# Mutating a minibinder against CheW

The target is the chemotaxis protein CheW from the Terrabacteria group.

Target sequence: MENQIVVFKLGREFYGVEIAAVEGIIKMQAITSVPKSPEFVEGVTNLRGTVLPVVDMRKRFGLPAAEETKETRIIVVEMNGLTVGMVVDAVNEVLRVPVEDIEPPSPMVATVDSAFITGIAKVSDRLIILLDLAKVLTLHEQAELTALPAG

Starting binder: GGEQVYITKKELFEKLKKEMGDEFDEEEIKFILESMPVNKKGFPFIAADYDEKNNEVDVEPIFPEEEAEKAKKLFKKYKKYFEKVILKKLKQ

A model of the two together, with the target as the first chain:
């Protein structure tokens, strides 16, 4: 049995989400800041007539800030019934990972709270931190995203 | 800026065949399209950057690692045709 994983980067680390949660991957576009929104919320953007809240994943995970590059992408995902854009440093590829190659989170993943992690995949010489999108945002944060201005 | 592309592989195939005319290579185009993973609704993952001022689009499909080199090389050969088809789709 295999999971299809969309692999992306934040800093020097590789992360993955199950492809079933991904609606699309887009290049950066203008993001409208929303006053008084949480720090990790970049704002909102118009995606073909739909207002999409956009989350900066470095900020969400407490990672050092980085400048946007031509490799910066927005991954459009379904997260607890919400459609959300995740800003990431790059999207690398899609991998097929055998379920037996997915290990429980190690005793220490120092840069990211283990509550956000479903497992660790070891592919060749890379570690891919598999995210649990259901746990990335708290109920309060989900409510705040729902309250953002809509067009 | 970035745009979401809602086009199935079937629609891509038919529109590329029409756009490419005599240059259409069914086997190579099928290989590119079959290499593309899709979302739940059957749309392949294509990162698009639409330049409305110049009426152009730059597209970058996402491929699986194991076949990415061959698929990307073939895609480069036909990139302008993919861009024409996707540009028309985005303007609908």

All structures and binding outcomes here come from computation, not measurement.

## Step 1: E65K

Binder Glu65, in helix 3, salt-bridges to CheW Arg126, rests against Glu93 and Leu95, and shares a backbone hydrogen bond with Val94. With E65K, binding is expected to stay level with the starting design, our first reference.

Lysine keeps the backbone bond but sits near CheW Arg126, while binder Glu67 gains a salt bridge to CheW Arg96. Between an acid and a base, either charge probably meets some repulsion. The reference is unchanged.

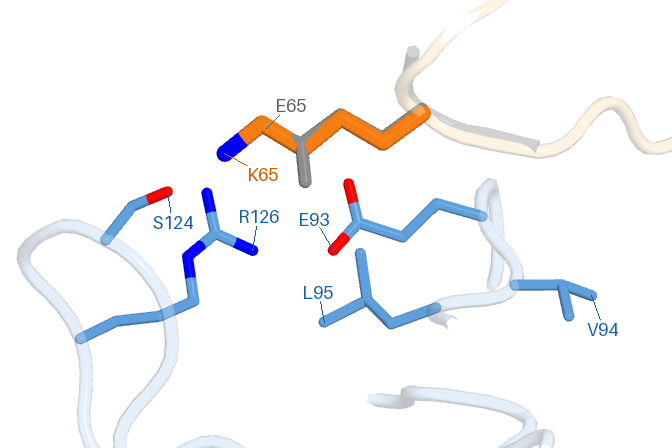
E65K beside CheW Glu93, Val94, Leu95 and Arg126, with the old side chain gray, the new one orange and target residues blue. Throughout, dashed lines are the polar contacts of just the one model drawn; the text follows the consensus of the predictions, so the two can differ.

## Step 2: N39R+D58L

Binder loop residue Asn39 hydrogen-bonds to the backbone of CheW Glu23, and Asp58, in binder strand 2, salt-bridges to CheW Lys27. With N39R+D58L, the predicted association deteriorates sharply.

No reliable bound arrangement emerges. Losing either polar contact could be responsible, but the two effects cannot be separated.

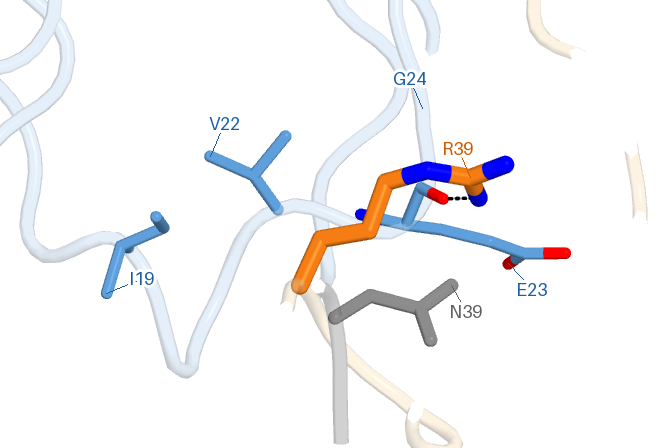
N39R with CheW Ile19, Val22, Glu23 and Gly24.

## Step 3: F45H+D58L

Binder loop residue Phe45 lies against CheW Ile19, Val22, Gly24 and Ile25, while binder Asp58 pairs with CheW Lys27. The computed verdict on F45H+D58L is greatly reduced binding.

Again the binder cannot be placed with confidence. Polar histidine may suit this hydrophobic patch poorly, although the shared D58L could explain both this loss and the previous one.

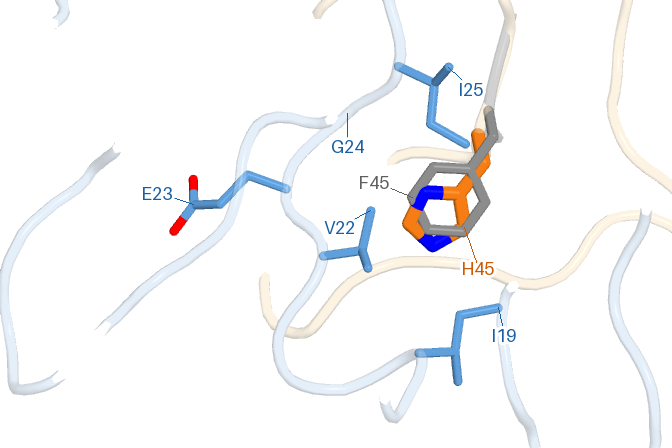
F45H with CheW Ile19, Val22, Gly24 and Ile25.

## Step 4: G2H

Gly2, in the binder's opening loop, shares a backbone hydrogen bond with CheW Met28. Under G2H, predicted binding is severely impaired.

The modelled complex is too uncertain to show new contacts. Glycine fits tight spaces and unusual backbone angles, and this position may need either property.

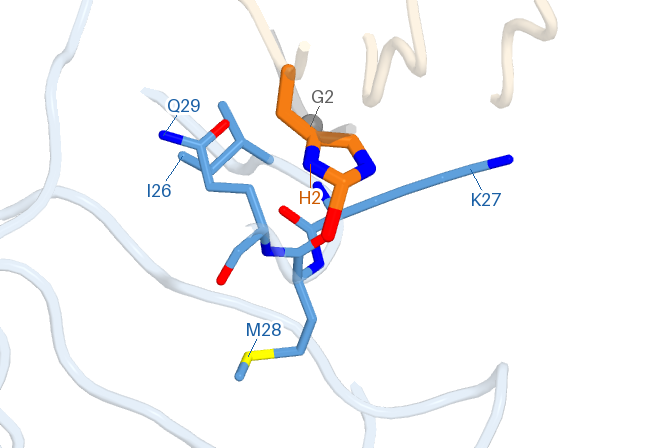
G2H with CheW Ile26, Lys27, Met28 and Gln29.

## Step 5: Q4L+E65K

Binder loop residue Gln4 touches CheW Leu47, and binder Glu65 sits between CheW Glu93 and Arg126. If we introduce Q4L+E65K, the prediction is tighter binding, and this variant becomes the reference.

Binder Leu4 contacts CheW Gly24, Ile26 and Leu47, while Lys65 keeps its backbone bond. Binder Gly2 gains a backbone bond to CheW Lys27, and binder Glu3 loses its salt bridge to CheW Arg48. Since E65K alone is neutral, leucine's hydrophobic packing is the likelier cause, though the mutations may cooperate.

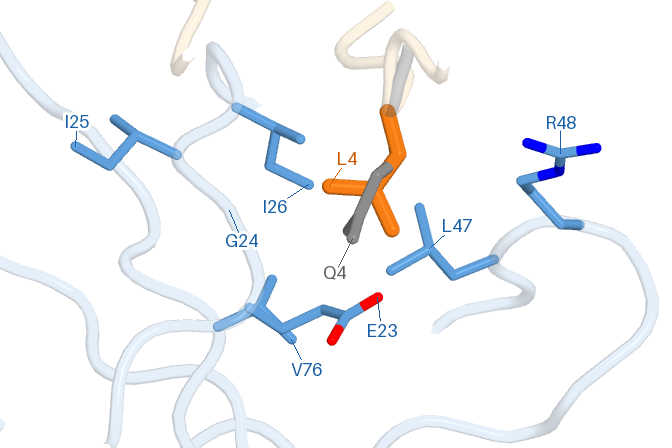
Q4L with CheW Gly24, Ile26 and Leu47.

## Step 6: A68K

Ala68, in binder helix 3, has no lasting contact with CheW. Should A68K be adopted, the target is predicted to be held much more tightly. We carry it into the reference.

Lys68 salt-bridges to CheW Glu93 and hydrogen-bonds to the backbone of CheW Asn92. The long, positive side chain apparently reaches partners that alanine cannot, without sacrificing existing contacts.

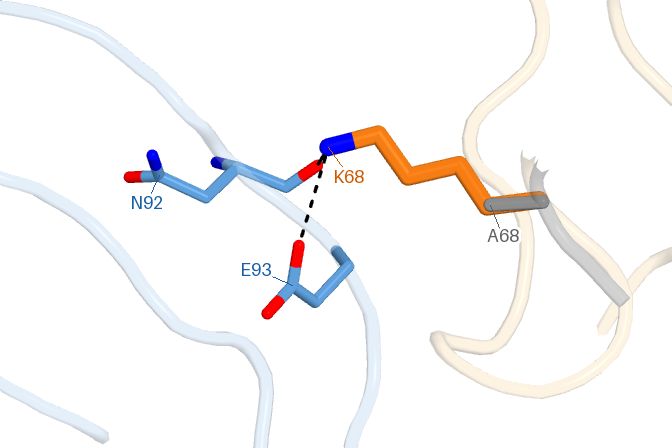
A68K with CheW Asn92 and Glu93.

## Step 7: A47M+D49Q

In binder strand 1, Ala47 touches CheW Ile25 and Lys27, and Asp49 also meets that lysine. With A47M+D49Q, binding is expected to decrease relative to the reference.

Met47 contacts CheW Ile25 and Arg73, and Gln49 stays against CheW Lys27. Among other shifts, binder Gly2 loses its bond to CheW Met28. Methionine's length may displace the binder, but neither mutation is tested alone.

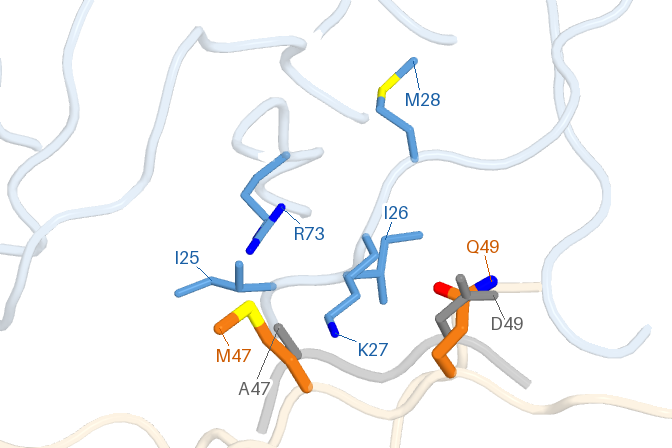
A47M+D49Q with CheW Ile25, Lys27 and Arg73.

## Step 8: Y6N

Binder loop residue Tyr6 hydrogen-bonds to CheW Glu23 and leans on CheW Arg48. With Y6N, the modelled association seems to hold, and the reference stays.

Asn6 makes no persistent contact, which suggests that the tyrosine's interactions contribute little.

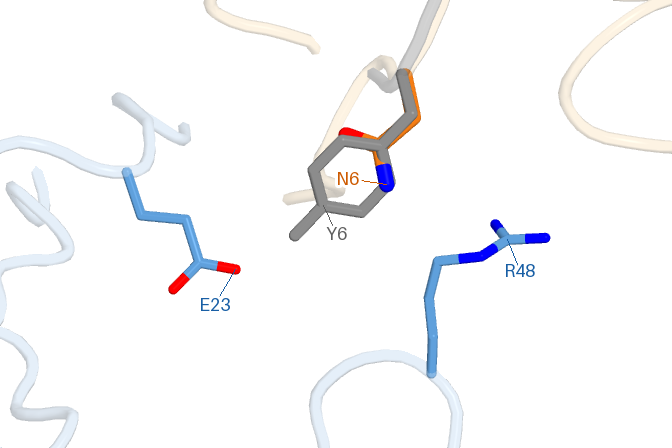
Y6N with CheW Glu23 and Arg48.

## Step 9: P64Y

Pro64, in the loop before binder helix 3, only grazes CheW Val94. The computed verdict on P64Y is improved binding, so it joins the reference.

Tyr64 lies against CheW Gln4, Val94 and Arg96 and hydrogen-bonds to that glutamine. Binder Ala48 also gains a backbone bond to CheW Lys27. The ring probably covers surface that proline leaves open, while offering a polar tip.

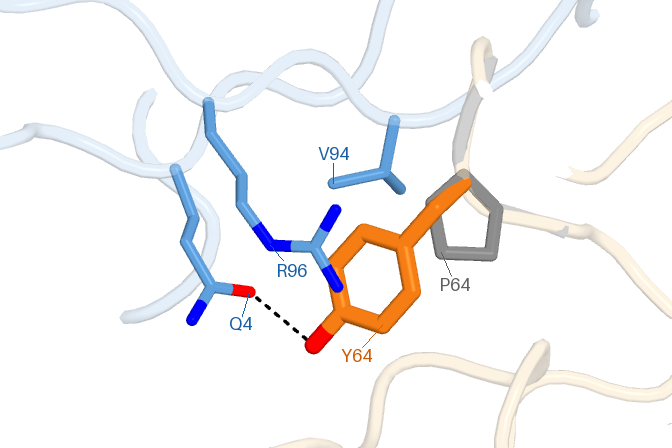
P64Y with CheW Gln4, Val94 and Arg96.

## Step 10: E3R

Binder loop residue Glu3 rests against CheW Arg48. Under E3R, predicted binding is preserved, and the reference keeps Glu3.

Arg3 merely brushes CheW Ile26 and Gln29, and binder Ala48 loses its backbone bond. Tolerance of a charge reversal suggests a peripheral position.

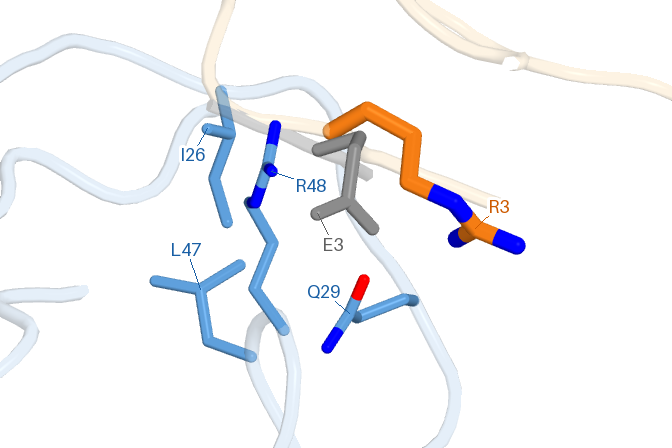
E3R with CheW Ile26, Gln29 and Arg48.

## Step 11: D58N

Binder Asp58 forms a salt bridge with CheW Lys27. If we introduce D58N, we see steady binding in the prediction, and the reference stands.

Asn58 hydrogen-bonds to the same lysine, so a neutral polar partner appears sufficient. The leucine of steps 2 and 3 can offer neither interaction.

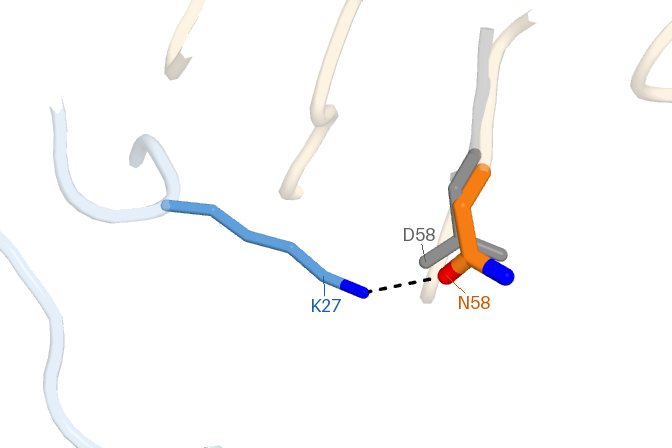
D58N with CheW Lys27.

## Step 12: A47V

Binder Ala47 now touches CheW Ile25, Ile26 and Lys27. Should A47V be adopted, the target is expected to be held about as tightly, so alanine stays.

Val47 adds contact with CheW Arg73, and binder Asp49 salt-bridges to CheW Lys27, but binder Gly2 and Ala48 each lose a backbone bond. Gains and losses plausibly cancel.

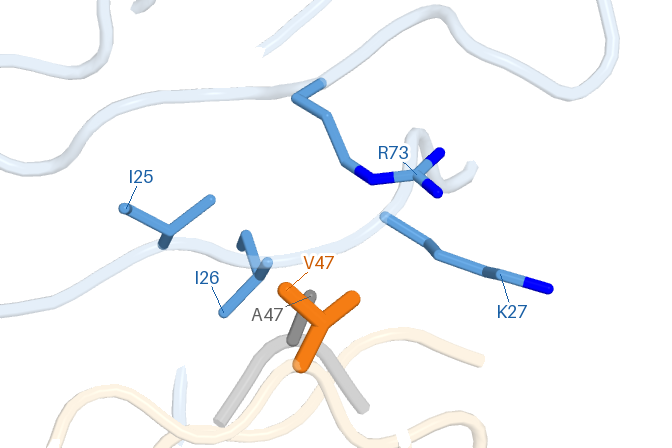
A47V with CheW Ile25, Ile26, Lys27 and Arg73.

## Step 13: G2R+Y64S

Binder Gly2 bonds through its backbone to CheW Met28 and Gln29, and binder Tyr64 covers CheW Gln4, Val94 and Arg96. With G2R+Y64S, binding is expected to fall far below the reference.

Arg2 finds no stable partner, and Ser64 scarcely reaches CheW Val94 and Arg96. Two patches lose contacts together, so we cannot apportion the blame.

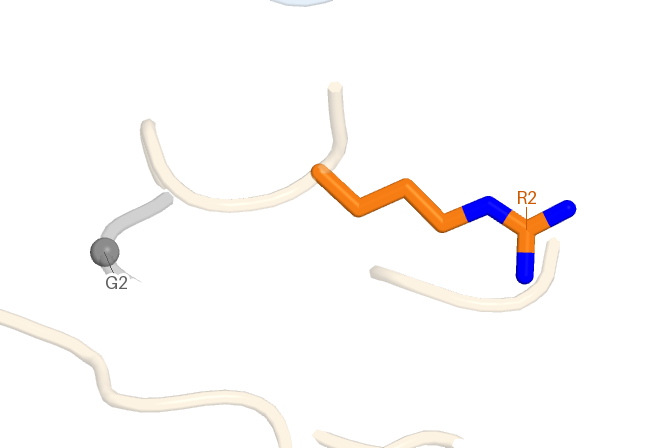
G2R, with the old binder laid onto the new pose and no CheW residue close enough to draw.

## Step 14: Y6H+F63A

Binder Tyr6 contacts CheW Glu23, and binder loop residue Phe63 shares a backbone hydrogen bond with CheW Val94. With Y6H+F63A, the predicted association seems to hold, leaving the reference unchanged.

His6 only skims CheW Glu23 and Arg48. Ala63 retains the backbone bond, which apparently needs no aromatic ring.

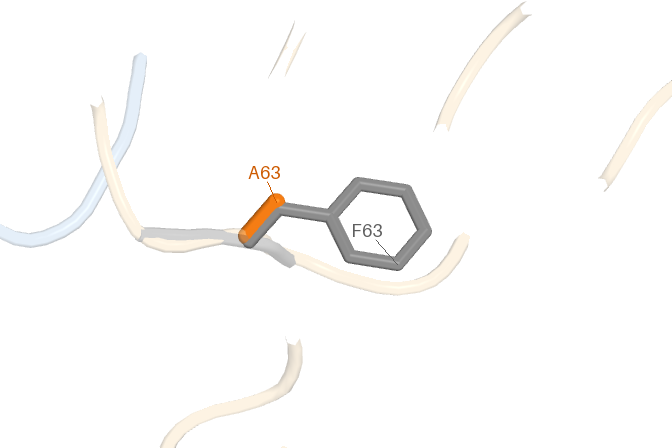
F63A, with no CheW residue close enough to draw.

## Step 15: Y6A+F63M

The same binder residues change: Tyr6, beside CheW Glu23, and Phe63, bonded to CheW Val94. The computed verdict on Y6A+F63M is unchanged binding, and neither mutation is kept.

Ala6 has no regular contact, while Met63 preserves the backbone bond. Both original side chains again look dispensable.

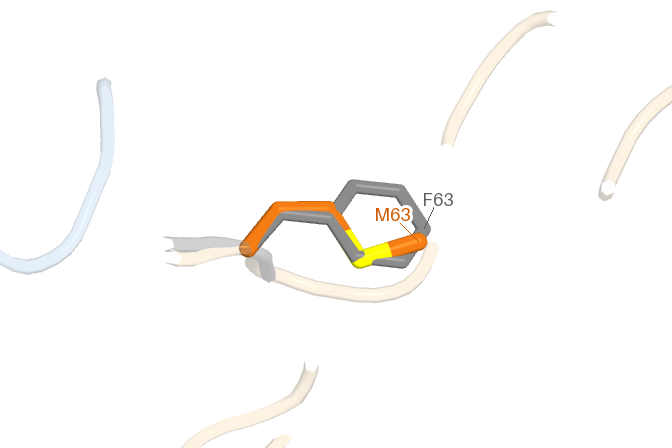
F63M, with no CheW residue near enough to show.

## Step 16: V38I

Binder loop residue Val38 makes only glancing contact with CheW Ile19. Under V38I, modelled binding is preserved, and the reference remains.

Ile38 touches that residue just as lightly, so the extra carbon seems to add no useful packing.

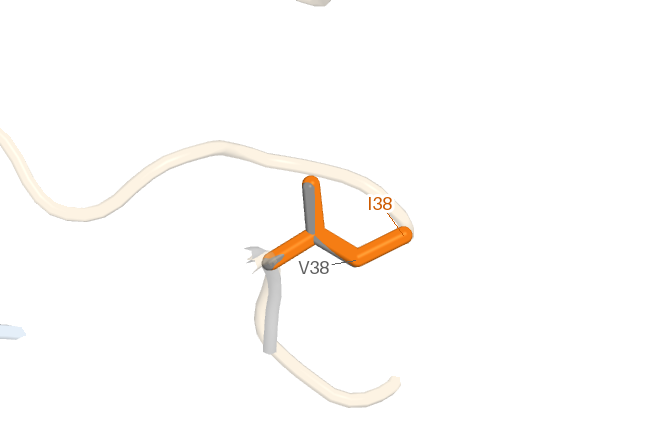
V38I, with no CheW residue within drawing range.

## Step 17: A47N

Binder Ala47 sits against CheW Ile25, Ile26 and Lys27. If we introduce A47N, the prediction is looser binding.

Asn47 keeps only the lysine contact, and binder Gly2 and Ala48 each lose a backbone bond. Valine loses those bonds without a net penalty, so the likelier problem is a polar amide failing to pack against the isoleucines.

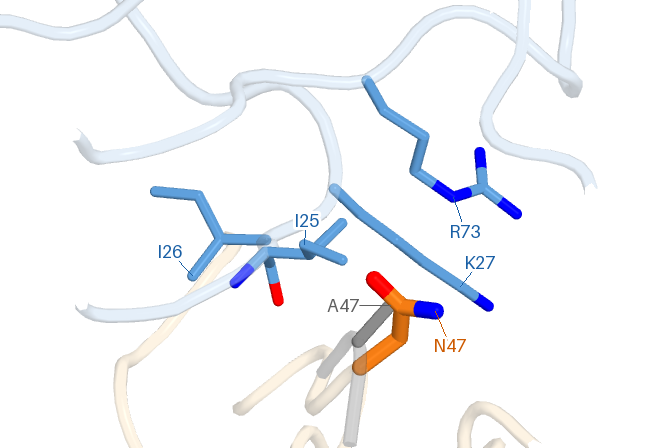
A47N with CheW Ile25, Ile26, Lys27 and Arg73.

## Step 18: G2T+Q92D

Binder Gly2 bonds to CheW Met28 and Gln29, while the binder's terminal Gln92 brushes CheW Arg48. Should G2T+Q92D be adopted, the target is predicted to be held more weakly.

Thr2 contacts CheW Ile26, Lys27 and Gln29, bonding to the Lys27 backbone instead of Met28. Asp92 has no steady partner, and binder Glu3, Tyr6 and Ala47 lose some packing. A rearrangement around position 2 would fit step 4, but Q92D may contribute.

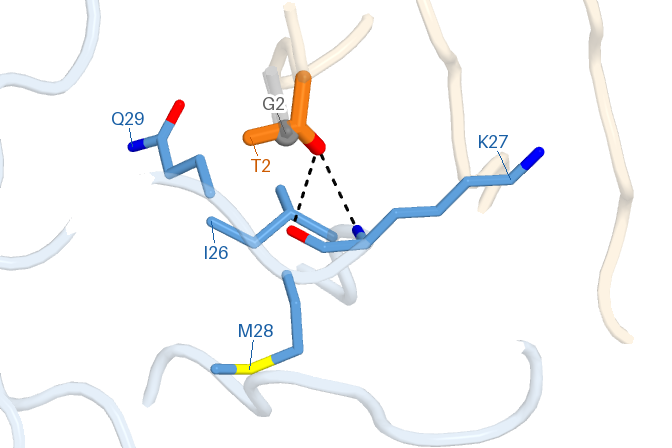
G2T with CheW Ile26, Lys27, Met28 and Gln29.

## Q4L+P64Y+E65K+A68K: what CheW wants

The best design comes from step 9. It carries these four mutations and is predicted to bind far better than the start.

Final binder: GGELVYITKKELFEKLKKEMGDEFDEEEIKFILESMPVNKKGFPFIAADYDEKNNEVDVEPIFYKEEKEKAKKLFKKYKKYFEKVILKKLKQ

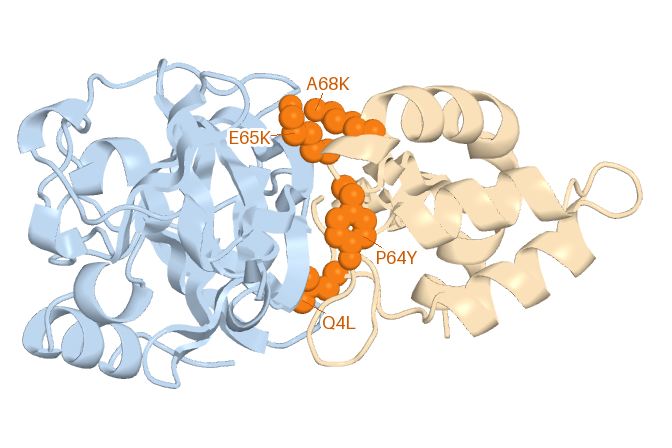
The final complex, with CheW pale blue, the binder pale orange and the side chains that differ from the start as orange spheres.

The predictions favor a binder that engages two stretches of CheW. Along target residues 23 to 29, they favor glycine at binder position 2, leucine at 4, a small nonpolar residue at 47, and aspartate or asparagine at 58. Binder Phe45 covers a hydrophobic patch here, although its contribution is never isolated.

Along target residues 92 to 96, they favor tyrosine at binder position 64 and lysine at 68, the latter giving the largest gain. Binder positions 63 and 65 supply backbone bonds with varied side chains, and positions 3, 6 and 38 tolerate the substitutions tried.

The predictions argue against replacing binder Gly2 or placing asparagine at 47. On the weaker evidence of paired mutations, they also discourage arginine at 39, histidine at 45, methionine at 47, leucine at 58 and serine at 64.